Scientist: The target is a bacterial KTSC domain-containing protein.

Target sequence: MPSSVIRRFSYDEAARRLRLTFVSGAVYDYDDVPPEVAKGLAQASSKGRFFGLRVRDRYPCRRVFSARQSSDARPGR

Starting minibinder: GNLLNMSEEYTSKGLIILRFGEVVLTMPKDPKDGSFLKGLSEDELWDKLIQYYQIRDDLKEYLEVAKDKEKTKRLIEIAEKNIKITKEEIKKV

Backbone model:
Amino acid sequence: MPSSVIRRFSYDEAARRLRLTFVSGAVYDYDDVPPEVAKGLAQASSKGRFFGLRVRDRYPCRRVFSARQSSDARPGR
Amino acid sequence: GNLLNMSEEYTSKGLIILRFGEVVLTMPKDPKDGSFLKGLSEDELWDKLIQYYQIRDDLKEYLEVAKDKEKTKRLIEIAEKNIKITKEEIKKV
């Protein structure tokens, strides 16, 4: 666990989408994130600092709701 | 969404617990001189700042649909004060 507030993250390079899962349970998607920024986050010694300086408020974002919201509910499913 | 489910609880220790659906976030009701941040490492300070940003941003979105807009604006002001004081503490490290 590289940060006490960022539980994990993943990056979809084809979509340029960075997904952060926070310890609080919040999940956010960040769009239009360049690959070098995602790599910088992965390599940062302080991921919270890097996120705060280089990601937050730099890219469009949206909250992703819990798996219950998307589970298997299947609207189109 | 969880933005329709916002609730707040004030504790005896001077904290506000905010719930946005299943997400739980906390901040001091009155950050005053930043004493609640004393002793925290730079990483811990950044983690607090991130939490306070999340509170402010979620409250601003909730404000659009809030039934009690004055209360929601007051909570936003508290979040913004927490952000400001935490940024000042980060400058000291």

Colleague: All structures and binding effects here are computed rather than measured.

Scientist: What happens with L25I in the binder's third strand and Q54H in its first helix?

Colleague: The predicted effect is neutral, so the starting design remains the incumbent. Binder Ile25 loses leucine's contact with target Ser24, while His54 keeps target Phe22 but loses Tyr28. The pose shifts, also separating binder Val23 from target Ala26 and breaking binder Asp58's hydrogen bond to target Tyr28. Why these losses cost so little is unclear.

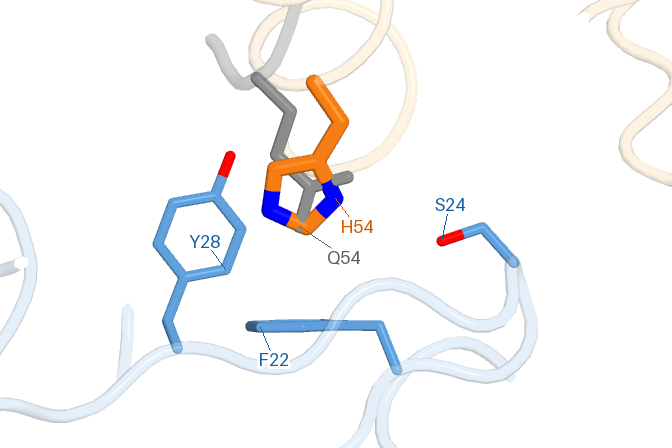
Q54H, with the old side chain gray, the new one orange, and target Phe22, Ser24 and Tyr28 blue. These views use one predicted model apiece and draw its polar contacts as dashes; the text follows the consensus of the predictions, so the two can differ.

Scientist: And W46Y, in that same helix?

Colleague: The modelled interaction gets weaker. Binder Trp46 lies against target Gly48, Arg49, Gly52 and Leu53, whereas the tyrosine variant cannot be placed reliably. A single ring probably covers too little of that target helix.

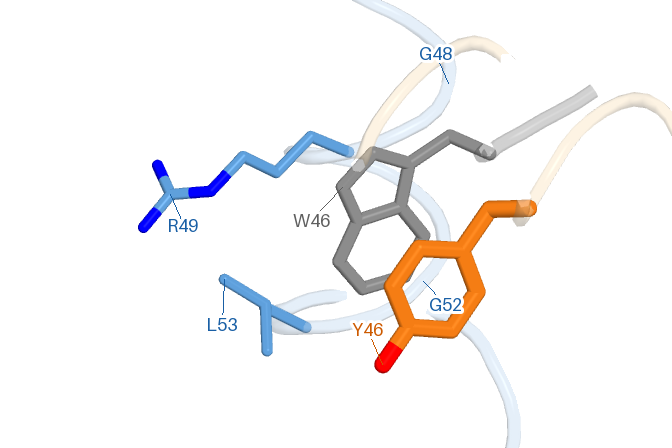
W46Y beside target Gly48, Arg49, Gly52 and Leu53.

Scientist: What about W46R?

Colleague: Its predicted effect is strongly negative, and no dependable pose emerges. Arginine gives up the broad aromatic surface and would bring positive charge near target Arg49, both plausible penalties. The incumbent keeps Trp46.

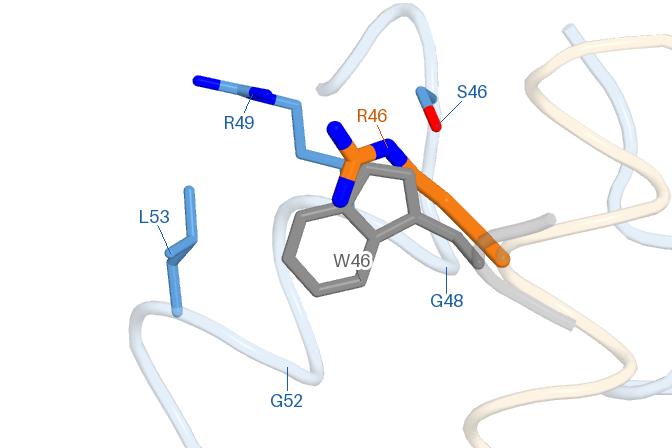
W46R with target Ser46, Gly48, Arg49, Gly52 and Leu53.

Scientist: How does N2L fare, in the binder's opening loop?

Colleague: Predicted binding is essentially unchanged. Binder Asn2 has no lasting contact, and leucine only grazes target Arg63 and Phe65, probably burying too little surface to matter.

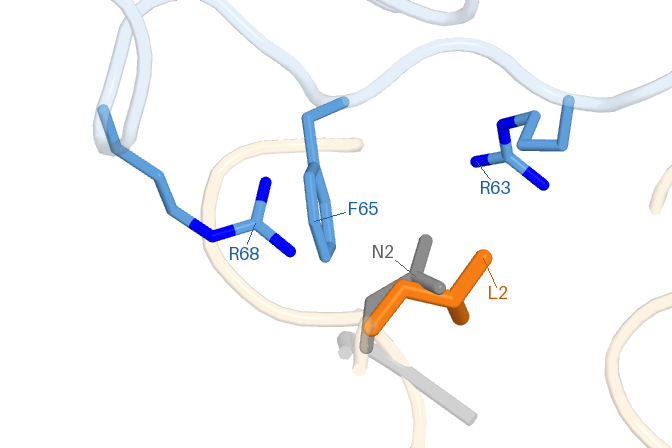
N2L with target Arg63, Phe65 and Arg68.

Scientist: And G1V, next door?

Colleague: The modelled interaction holds steady. Neither glycine nor valine at the binder's tip engages the target consistently, so the added hydrophobic group apparently goes unused.

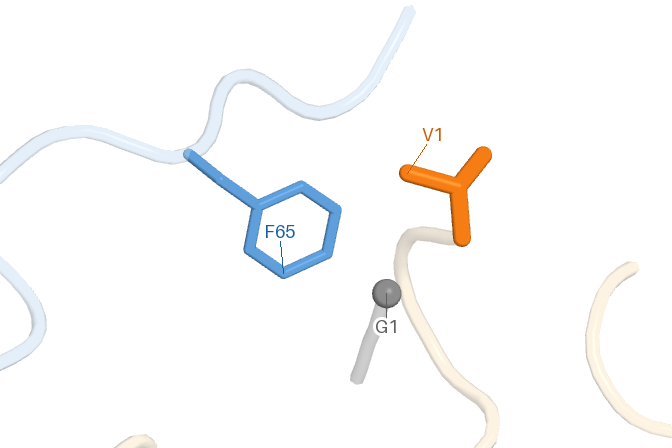
G1V shown with target Phe65.

Scientist: What does N2Y do?

Colleague: It has no appreciable predicted effect. Unlike the binder's asparagine, tyrosine brushes target Phe65, but seemingly too lightly for useful aromatic packing. None of these loop swaps is kept.

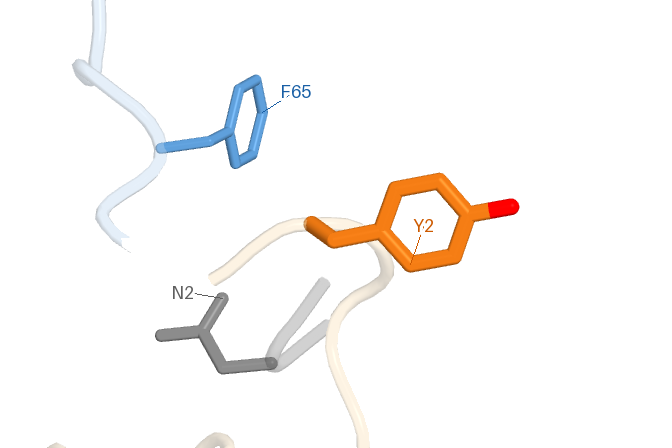
N2Y near target Phe65, with the old binder laid onto the new pose.

Scientist: Back in the binder's helix, what about I50Y?

Colleague: The predicted effect is negative. Binder Ile50 nestles among target Val5, Phe22, Gly48 and Phe51, while the variant has no trustworthy pose. Tyrosine may be too bulky or polar for that hydrophobic pocket, and isoleucine stays.

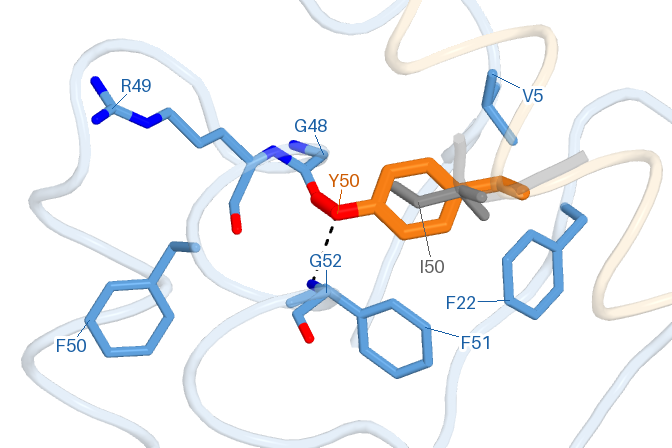
I50Y amid target Val5, Phe22, Gly48 and Phe51.

Scientist: And V23N, in the third strand?

Colleague: The modelled interaction is about as strong as before, so valine stays. Although the pose shifts, binder Asn23 rests on target Ser24, Gly25 and Ala26, as valine does. This spot seems to tolerate a small polar side chain.

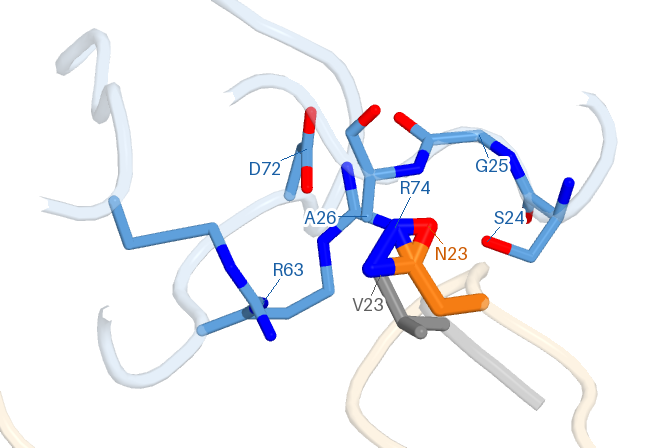
V23N with target residues including Ser24, Gly25 and Ala26.

Scientist: What comes of the helix swap E42D?

Colleague: A neutral predicted effect, leaving the incumbent in place. Both glutamate and the shorter aspartate form a salt bridge with target Arg49, suggesting that either length can reach.

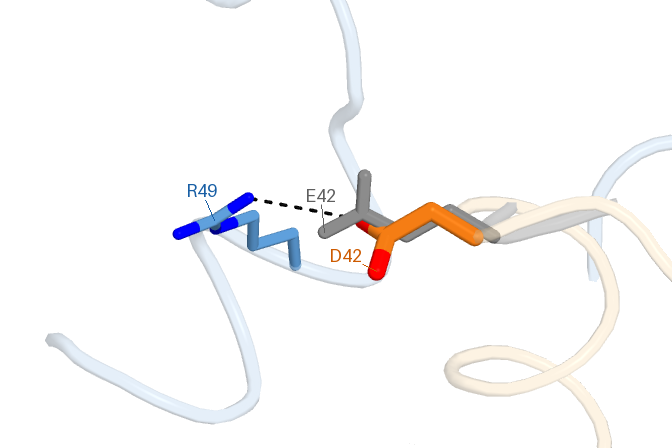
E42D beside target Arg49.

Scientist: Further along the helix, how about D58F?

Colleague: The modelled interaction gets much stronger, and this variant becomes the incumbent. Binder Asp58 has a hydrogen bond to target Tyr28 and a salt bridge to Arg63; phenylalanine instead lies against target Ala26 and Arg63. Binder Glu61 takes over the salt bridge, while binder Gln54 loses contact with target Tyr28. The ring probably adds nonpolar packing on the target's strands while the arginine retains a charged partner.

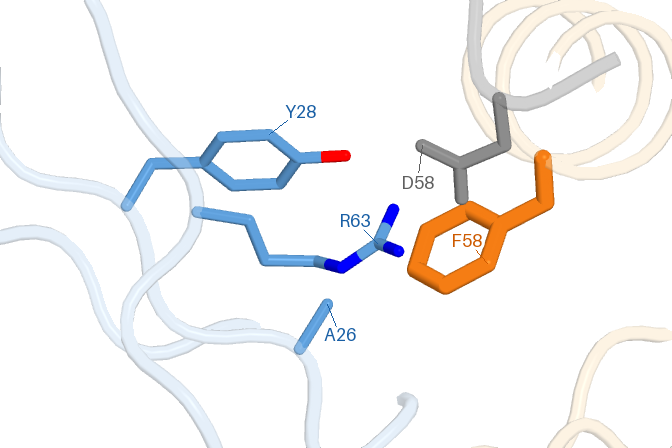
D58F with target Ala26, Tyr28 and Arg63.

Scientist: And D57W, right beside it?

Colleague: The predicted effect is strongly negative. Binder Asp57 forms a salt bridge with target Arg56, which tryptophan trades for contact with target Tyr28 and Cys61. That packing apparently cannot replace the charge pair, so aspartate remains.

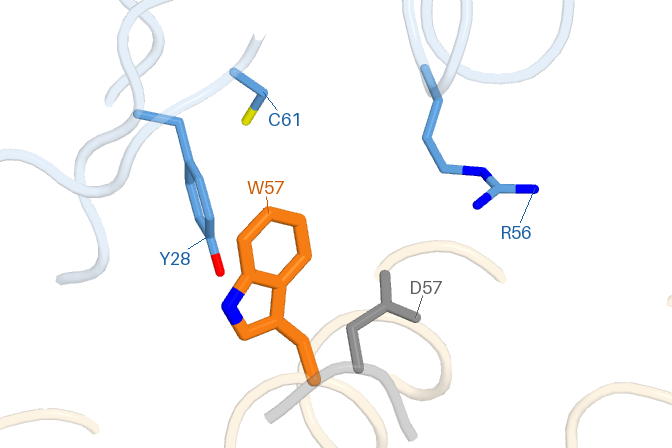
D57W with target Tyr28, Arg56 and Cys61.

Scientist: What happens with I50L?

Colleague: The modelled interaction becomes much weaker, and the swap is dropped. Leucine still meets target Val5, Gly48 and Phe51 but misses Phe22. Since the two side chains are the same size, the pocket seems to favor isoleucine's branching.

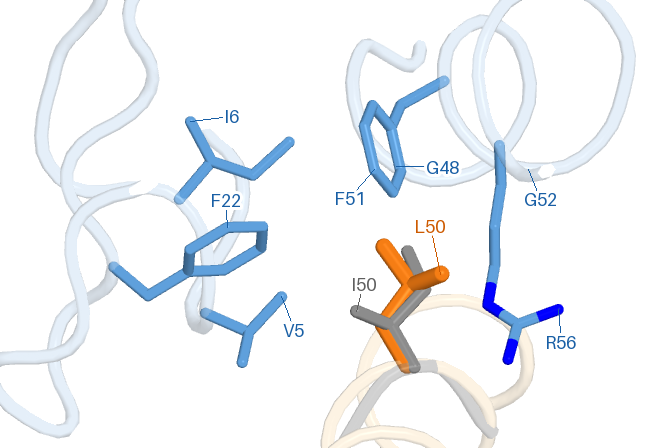
I50L among target Val5, Phe22, Gly48 and Phe51.

Scientist: How about N2E in the loop together with Q54E in the helix?

Colleague: Their predicted effect is positive, and both join the incumbent. Binder Glu2 settles against target Phe65, which Asn2 only skims in the preceding incumbent. Binder Glu54 touches target Phe22 and hydrogen-bonds to Ser24, just as Gln54 does by this stage. Extra negative charge may suit this arginine-rich target, but neither swap can be credited alone.

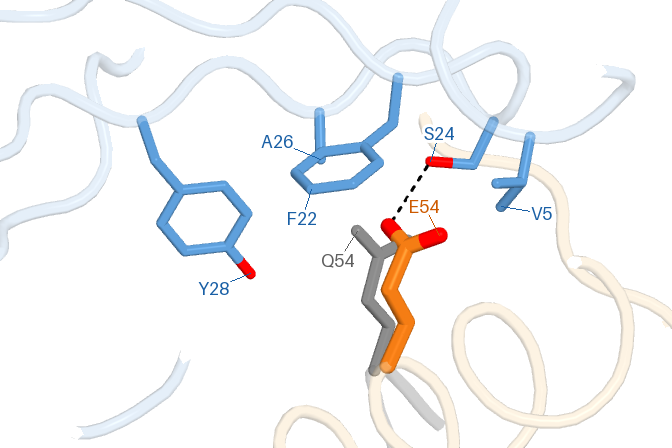
Q54E with target Val5, Phe22, Ser24, Ala26 and Tyr28.

Scientist: And E2L combined with the strand swap V23L?

Colleague: That pair makes the modelled interaction far weaker, so the incumbent stands. Binder Leu2 leaves target Phe65 and just grazes Arg63. Binder position 23 moves from target Ser24 and Ala26 to Gly25 and Ala26, and binder Val24 loses its backbone hydrogen bond to target Ser24, though binder Trp46 gains contact with target Gly48. Disturbed strand pairing, the lost glutamate, or both could be responsible.

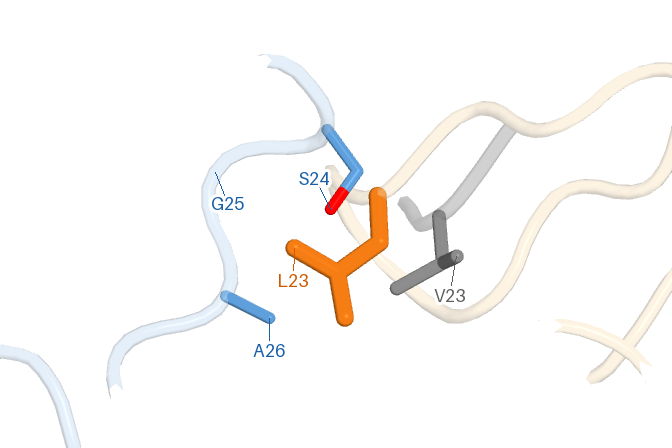
V23L beside target Ser24, Gly25 and Ala26.

Scientist: What does F58Y do?

Colleague: Its predicted effect is negative, and phenylalanine stays. Binder Tyr58 preserves the packing against target Ala26 and Arg63 and adds a hydrogen bond to that arginine, so the contacts don't explain the decline. Stripping water from the hydroxyl might cost more than the bond returns.

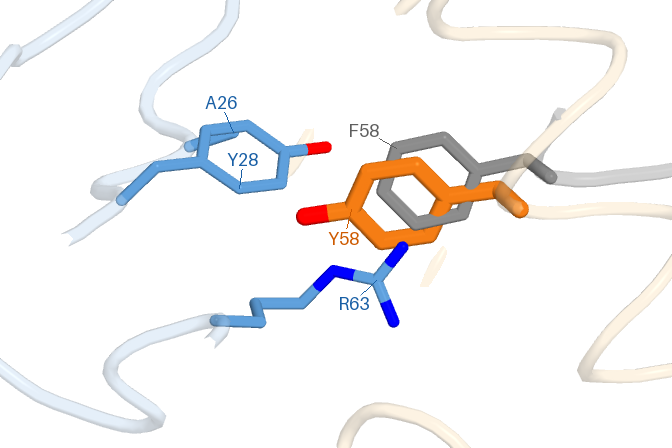
F58Y with target Ala26, Tyr28 and Arg63.

Scientist: And R56M, in the binder's helix?

Colleague: The modelled interaction gets stronger, making this variant the incumbent. Binder Arg56 sits near the target's own Arg56, putting two positive charges close together. Methionine makes no persistent target contact, so the gain probably comes from relieving repulsion.

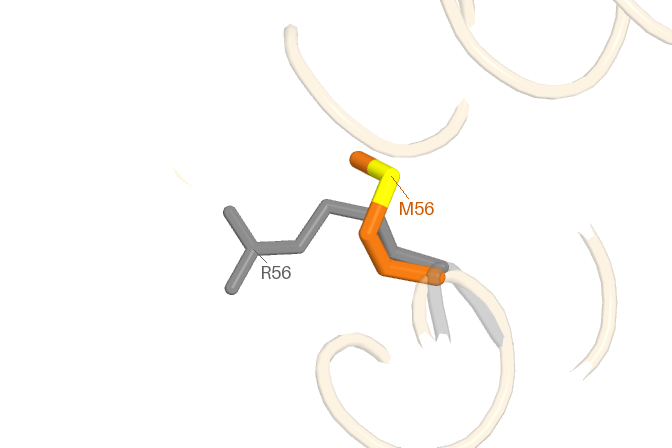
R56M, with the old binder laid onto the new pose and no target residue close enough to draw.

Scientist: What about E42D and W46D together?

Colleague: The predicted effect is strongly negative, and neither is kept. Binder Asp42 loses the salt bridge to target Arg49, while binder Asp46 touches that arginine but gives up target Gly52 and Leu53. The pose shifts, also breaking binder Asp57's salt bridge to target Arg56. Because E42D alone is neutral in the starting design and the other Trp46 swaps hurt, losing tryptophan is the likelier cause.

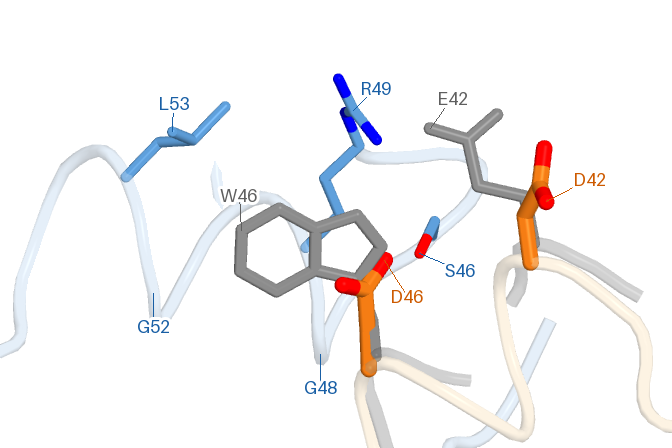
W46D and E42D with target Ser46, Gly48, Arg49, Gly52 and Leu53.

Scientist: Which design comes out best overall?

Colleague: The incumbent carrying N2E, Q54E, R56M and D58F, whose modelled interaction is much stronger than the starting design's.

Its sequence is: GELLNMSEEYTSKGLIILRFGEVVLTMPKDPKDGSFLKGLSEDELWDKLIQYYEIMDFLKEYLEVAKDKEKTKRLIEIAEKNIKITKEEIKKV

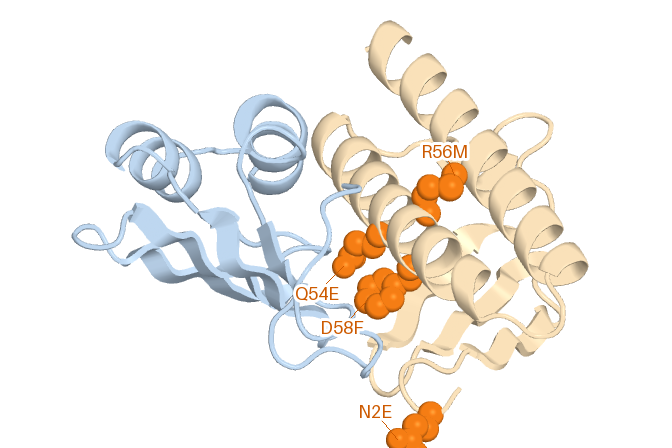
The final complex, with the target pale blue, the binder pale orange and side chains that differ from the start as orange spheres.

Scientist: So what does this target want from a binder?

Colleague: The predictions favor a helix with three well-fitted hydrophobic side chains. Binder Trp46 supplies a broad ring against target Arg49, Gly52 and Leu53. Binder Ile50 fits among target Val5, Phe22, Gly48 and Phe51, and binder Phe58 lays a plain aromatic ring on target Ala26 and Arg63.

Around them, acidic side chains are favored. In the confidently predicted final interface, binder Glu2, Glu42 and Glu61 pair with target Arg68, Arg49 and Arg63 respectively, and binder Asp57 with target Arg56 and Arg77. Binder Asp43, Asp47 and Glu54 hydrogen-bond to target serines. Alongside, a compact residue at binder position 23 sits next to Val24, whose backbone pairs with target Ser24.

The predictions argue against replacing the binder's Trp46, reshaping its Ile50, adding a hydroxyl to its Phe58, trading its Asp57 for a bulky ring, or placing positive charge near target Arg56. Hydrophobic swaps at the binder's tip bring no predicted gain.